Side-chain swaps in a nanobody against a Carnobacterium KTSC protein

The target is a KTSC domain-containing protein from an unclassified Carnobacterium, possibly just one domain of it: MASKINEIKGYFDLDEEQMETLSLVYAHHMDILHNPPEYTMDNITEIKVNSKQNFVSITFTNGKIFHYTADGSWY

The starting nanobody, numbered sequentially like the target, is: QVQLVESGGGLVQAGGSLRLSCAASGYTDGILQMGWFRQAPGKEREGVAAMSTRFDFPLYADSVKGRFTISRDKGKNTVYLQMDSLKPEDTATYYCAANVRISRSGREIHWGQGTQVTVSS

Predicted complex (target, then binder):
């Protein structure tokens, strides 16, 4: 019976480069926004990788999704 | 080729604290993330907390946020789980996990033996 392994919100799906993108660009994004409480790490519900379009996305409890790219941008 | 050894489990009353440790040895250069999972009898294994070995980006399951803290020793492949304000619902076998790169695109999760945490009311 297979167990579900990815319940830490998709975190184990990230490779080293994707982890770096997420860690650095999210921090910069939050700094630009002056650390709004709705987008703290405690409000992250899911992390996903889109390898074809080369971004990592974060979904928050309020339903907002941001996409982070290795060039340092978000959308 | 990665070995994970957990320690620190035990019996504690509700409201108490425990600190789990997991030491990784062997091929540790390939470890991308380390984390903690738990499994109670009759339930599926669930993720509790994880962090990167290189970046400060800890994540927590919603059921433990604000009560549990994952941390690591800088320069070592040891992660900790500080568990405060423990509840009977936290009773489970806790497993250390490491997501290890095994090829250019391949990854594999390695598991420790598990350590029992029992929270009595």

Every structure and every change in binding described here is a computer prediction, not a measurement.

What does Q33K+S52D do to the starting design? In CDR1, Gln33 packs against the target's Tyr11, Phe12 and Met19 and hydrogen-bonds to the Tyr11 and Leu14 backbone; in CDR2, Ser52 bonds through its backbone to Tyr11. Predicted affinity rises, and this design becomes the template for further swaps. Lys33 keeps the packing without the hydrogen bonds, while Asp52 keeps its bond and reaches the target's Met19. Better packing may help, though neither swap can be credited alone.

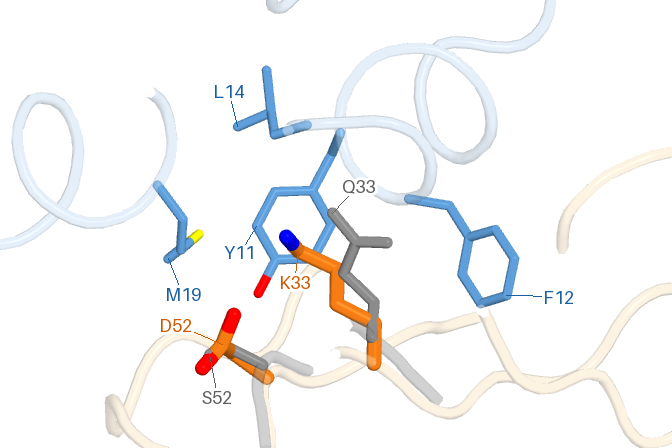
Q33K+S52D by the target's Tyr11, Phe12, Leu14 and Met19, with old side chains gray, new ones orange and target residues blue. Here and below, any dashes link polar atoms that lie close in one sampled model; the discussion ignores those that don't recur across predictions.

How does D52H+R101S compare? Asp52 contacts the target's Tyr11 and Met19, and Arg101 in CDR3 forms a salt bridge with the target's Glu16. Predicted affinity falls sharply, and no reliable complex emerges. Serine cannot replace the charge pair, and histidine may fit poorly beside Tyr11.

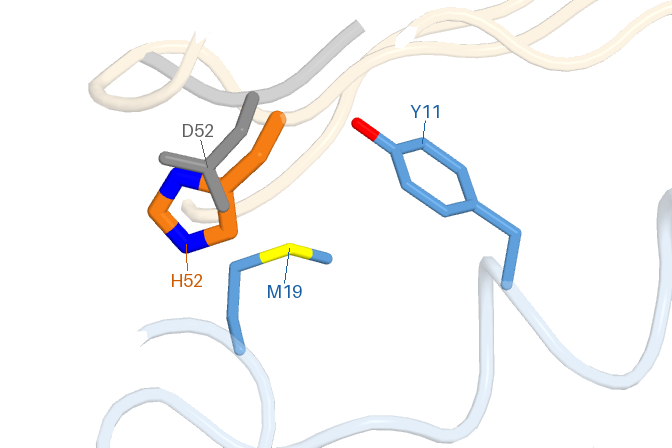
D52H beside the target's Tyr11 and Met19.

What about larger rings in CDR2, with A50Y+F57W? Ala50 touches the target's Tyr11, while Phe57 lies against its Tyr11, Met19, Leu22, Tyr26, Met41 and Ile44. Predicted binding is greatly reduced, and the binder's placement becomes uncertain. Together the rings may overcrowd this hydrophobic patch.

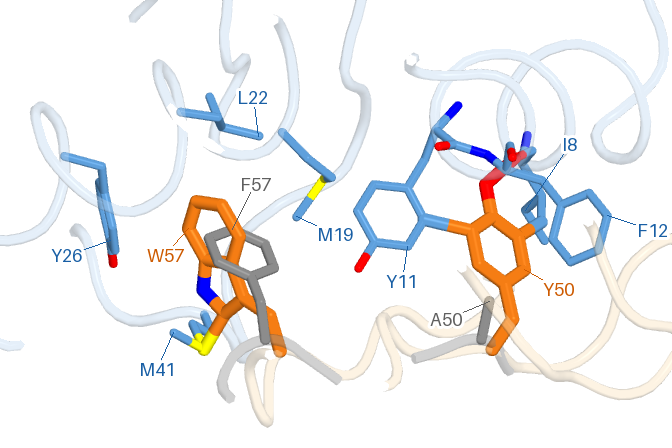
A50Y+F57W among the target's Ile8, Tyr11, Phe12, Met19, Leu22, Tyr26 and Met41.

Where does P58E+N99F lead? Pro58 only grazes the target's Met41, while Asn99 in CDR3 packs on the target's Phe12 and hydrogen-bonds to its backbone. Predicted affinity falls steeply. Glu58 stays peripheral, Phe99 packs without the hydrogen bond, and the binder's Phe57 loses its bond to the target's Tyr11. Extra hydrophobic surface may be a poor exchange for those polar links.

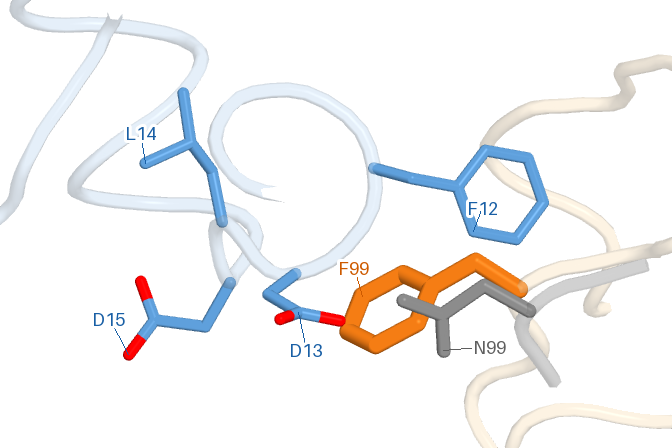
N99F near the target's Phe12, Asp13, Leu14 and Asp15.

What follows from R54Y+F57V, both in CDR2? Arg54 hydrogen-bonds to the backbone of the target's Glu16, and Phe57 covers the hydrophobic patch. Predicted binding is much reduced, with no dependable docking. Valine probably covers too little of the patch, and tyrosine removes a positive charge near acidic target residues.

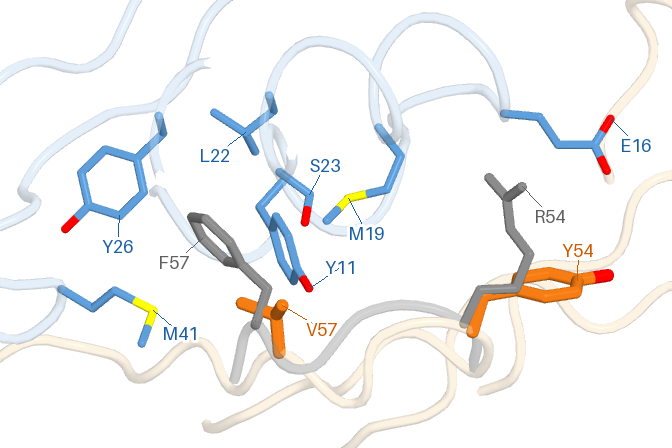
R54Y+F57V laid onto the template's pose, with the target's Tyr11, Glu16, Met19, Leu22, Tyr26 and Met41.

How does the template respond to D52N+L59T? Asp52 meets the target's Tyr11 and Met19, and Leu59 packs against its Ile8, Tyr11 and Ile44. Predicted affinity falls a long way, leaving the arrangement unresolved. Threonine offers less nonpolar surface than leucine, although losing the charge at binder position 52 could also matter.

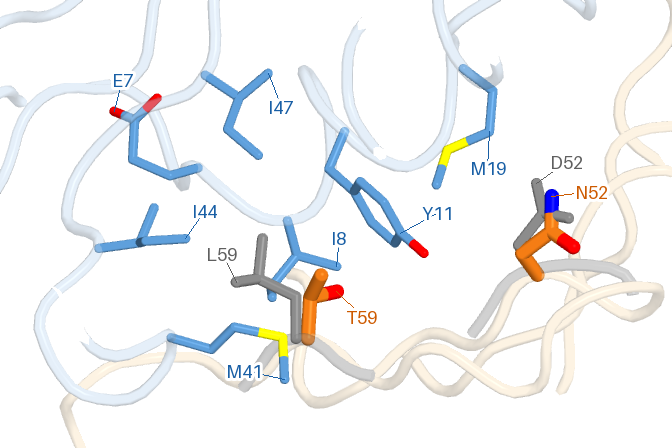
D52N+L59T overlaid on the template's pose, near the target's Ile8, Tyr11, Met19, Ile44 and Ile47.

What happens in CDR3 with A97Q+R101I? Ala97 touches the target's Phe12, and Arg101 pairs with the target's Glu16. Predicted binding is heavily reduced, and no trustworthy complex forms. Isoleucine cannot make the salt bridge, and glutamine may be too long and polar beside the Phe12 ring.

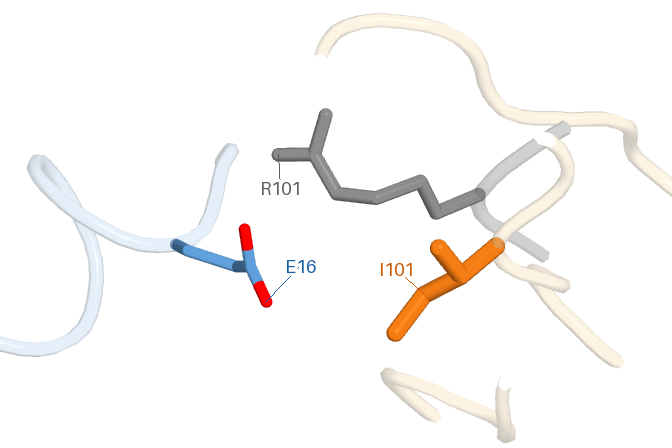
R101I placed on the template's pose, beside the target's Glu16.

What is the effect of K33Y+N99V? Lys33 lies along the target's Tyr11, Phe12 and Met19, and Asn99 bonds to the Phe12 backbone. Predicted affinity falls markedly, with no settled binding mode. Valine has no hydrogen-bonding side chain, and a rigid tyrosine may not fit where flexible lysine does.

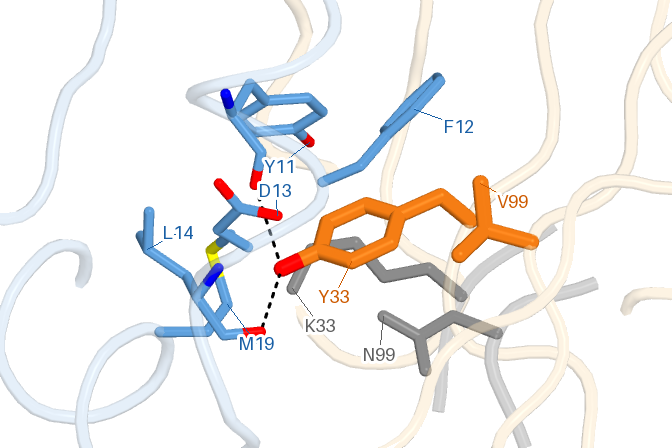
K33Y+N99V around the target's Tyr11, Phe12, Asp13, Leu14 and Met19.

How does A50G+R107P fare? Ala50 rests on the target's Tyr11, and Arg107 in CDR3 rests on the target's Asp15. Predicted binding is reduced. Pro107 still packs on Asp15, but Gly50 hardly reaches the target, and the binder's Phe57 and Leu59 shed some hydrophobic contacts. The missing methyl group may loosen the fit, and proline also removes a charge beside an acidic loop.

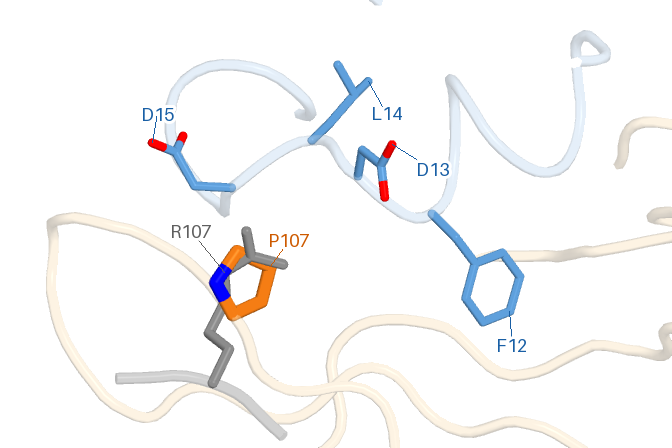
R107P by the target's Phe12, Asp13, Leu14 and Asp15.

What if tyrosine at binder position 33 has a different partner, in K33Y+I109T? Both Lys33 and the CDR3 residue Ile109 pack on the target's Phe12. Predicted affinity falls sharply, and the binder finds no convincing position. Tyr33 is a suspect in both of its designs, but threonine also takes hydrophobic cover from Phe12.

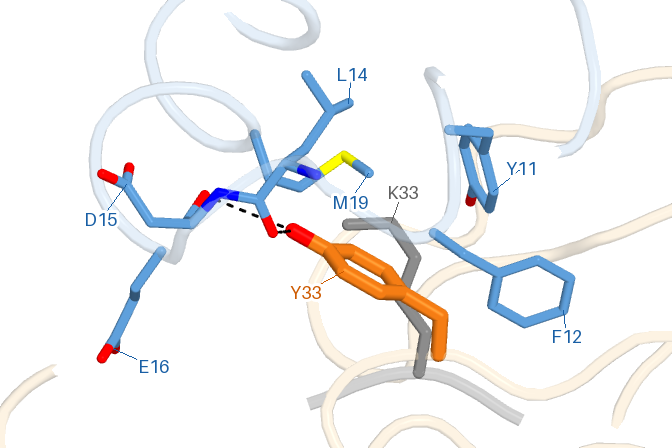
K33Y with the target's Tyr11, Phe12, Leu14, Asp15, Glu16 and Met19.

What comes of D29S+P58I? Asp29 in CDR1 has no lasting contact with the target, and Pro58 just brushes the target's Met41. Predicted binding is improved, and this design becomes the template. Neither new side chain gains a contact, so direct interactions do not explain the result. Elsewhere, the binder's Leu32 reaches the target's Met19, Lys33 bonds to the Leu14 backbone, and Asp52 gains a hydrogen bond to Tyr11, perhaps because the loops settle differently.

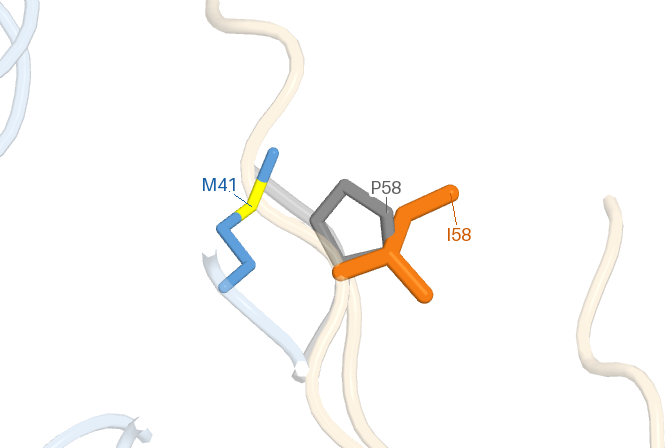
P58I near the target's Met41.

What do the hydrophobic swaps F57L+L59I do? Phe57 spans the target's Tyr11, Leu22, Ser23, Tyr26, Met41 and Ile44, and Leu59 shares Tyr11 and Ile44. Predicted affinity falls steeply, and the complex is no longer well defined. Both replacements are nonpolar, so shape probably matters here: leucine lacks the flat ring, and isoleucine branches closer to the backbone.

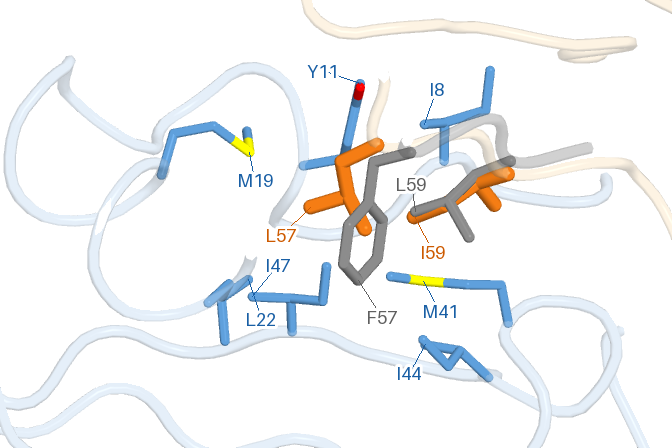
F57L+L59I among the target's Ile8, Tyr11, Met19, Leu22, Met41, Ile44 and Ile47.

And what of F55Y+G106S? Phe55 in CDR2 lies on the target's helix at Met19, Glu20, Ser23 and Leu24, while Gly106 in CDR3 skims the target's Asp15. Predicted affinity rises, making this the template. Tyr55 keeps the same partners, Ser106 remains marginal, and the binder's Arg107 gains packing on the target's Asp13 as Arg54 lets go of Glu20. A hydroxyl may suit this partly polar surface, but the contacts give no clear cause.

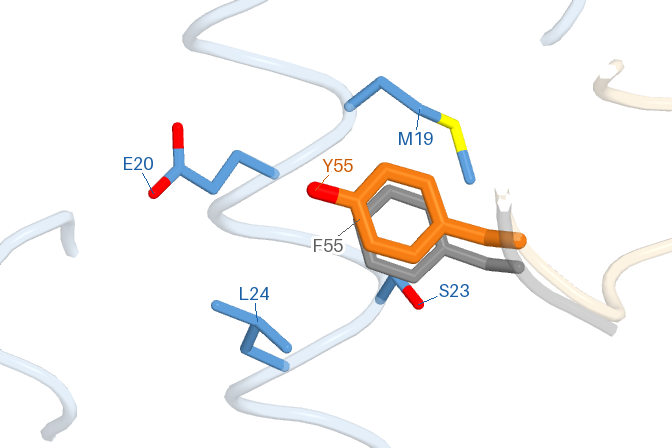
F55Y against the target's Met19, Glu20, Ser23 and Leu24.

How does G35T+R101P turn out? Gly35 in CDR1 scarcely meets the target's Phe12, and Arg101 both packs and forms a salt bridge with the target's Glu16. Predicted binding is greatly reduced. Thr35 now packs on Phe12 while the binder's Lys33 loses that contact, and Pro101 hardly reaches Glu16. Every design lacking Arg101 has fared badly, which suggests its salt bridge matters, though each carries a second swap.

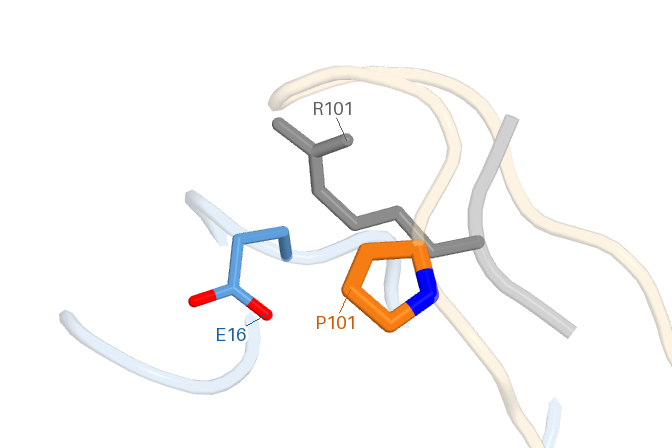
R101P beside the target's Glu16.

What does L32Y+I58V bring? Leu32 in CDR1 packs on the target's Glu16, and Ile58 is at the fringe of the target's Met41. Predicted affinity falls. Val58 stays marginal, while Tyr32 bonds to the backbone of the target's Leu14 and Glu16 and packs on Asp15, Glu16 and Met19. However, the binder's Asp52 and Phe57 lose their backbone bonds to Tyr11, and Asn99 loses its bond to Leu14. The new contacts may come at the cost of more useful ones.

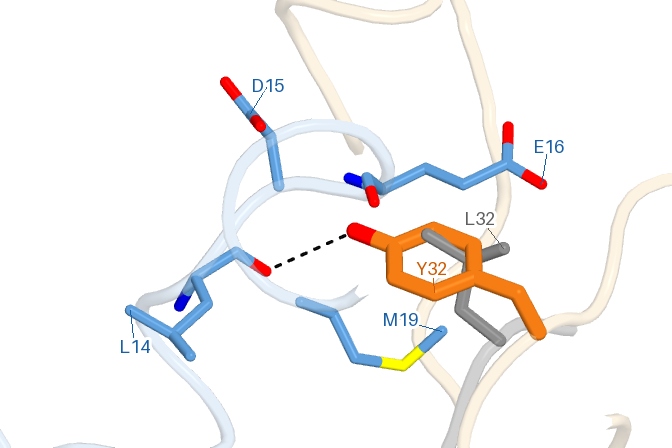
L32Y with the target's Leu14, Asp15, Glu16 and Met19.

What about L32I+I58F at the same positions? Again the swaps replace Leu32, on the target's Glu16, and Ile58, near its Met41. Predicted binding is much reduced. Ile32 packs on the target's Asp15 and Glu16, and Phe58 only brushes Tyr11 and Met41. The binder's Asn99 loses its bond to the target's Leu14, and Arg104 its backbone bonds to Glu16 and Glu17, suggesting that CDR3 is displaced.

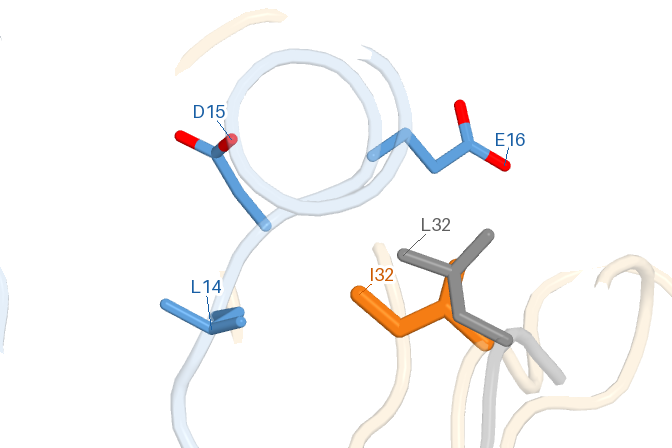
L32I near the target's Leu14, Asp15 and Glu16.

The best design overall carries D29S+Q33K+S52D+F55Y+P58I+G106S, with a confidently modelled interface and predicted binding greatly improved over the start: QVQLVESGGGLVQAGGSLRLSCAASGYTSGILKMGWFRQAPGKEREGVAAMDTRYDFILYADSVKGRFTISRDKGKNTVYLQMDSLKPEDTATYYCAANVRISRSSREIHWGQGTQVTVSS

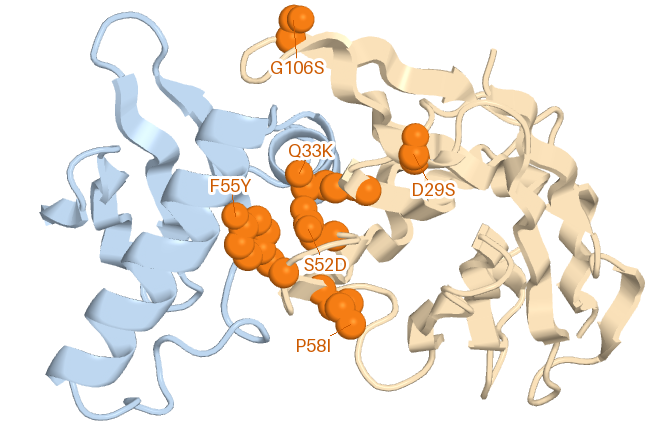
The whole final complex, target pale blue and binder pale orange, with side chains changed from the start as orange spheres.

So what does this target want from a binder? Since all swaps come in pairs, the preferences at single positions are inferences. The predictions favor close hydrophobic cover around the target's Tyr11 and Phe12. On the binder, Phe57 and Leu59 fill the patch around Tyr11 and Ile44, small Ala50 and Ala97 fit beside the target's rings, and Ile109 and the long, flexible Lys33 pack on Phe12. Tyr55 supplies an aromatic face for the target's helix from Met19 to Leu24.

They also favor hydrogen bonds from the binder's Asp52 and Phe57 backbone to the target's Tyr11, and from Lys33 and Asn99 to the backbone around Phe12 and Leu14. The target's acidic stretch from Asp13 to Glu20 suits arginines: Arg54 and Arg101 pair with Glu16, Arg104 with Glu17 and Glu20, and Arg107 lies on Asp13 and Asp15.

The predictions argue against reshaping the binder's Phe57, replacing Asp52, Asn99 or Arg101, putting tyrosine at 33 or 50, and adding contacts at position 32 at the expense of existing hydrogen bonds.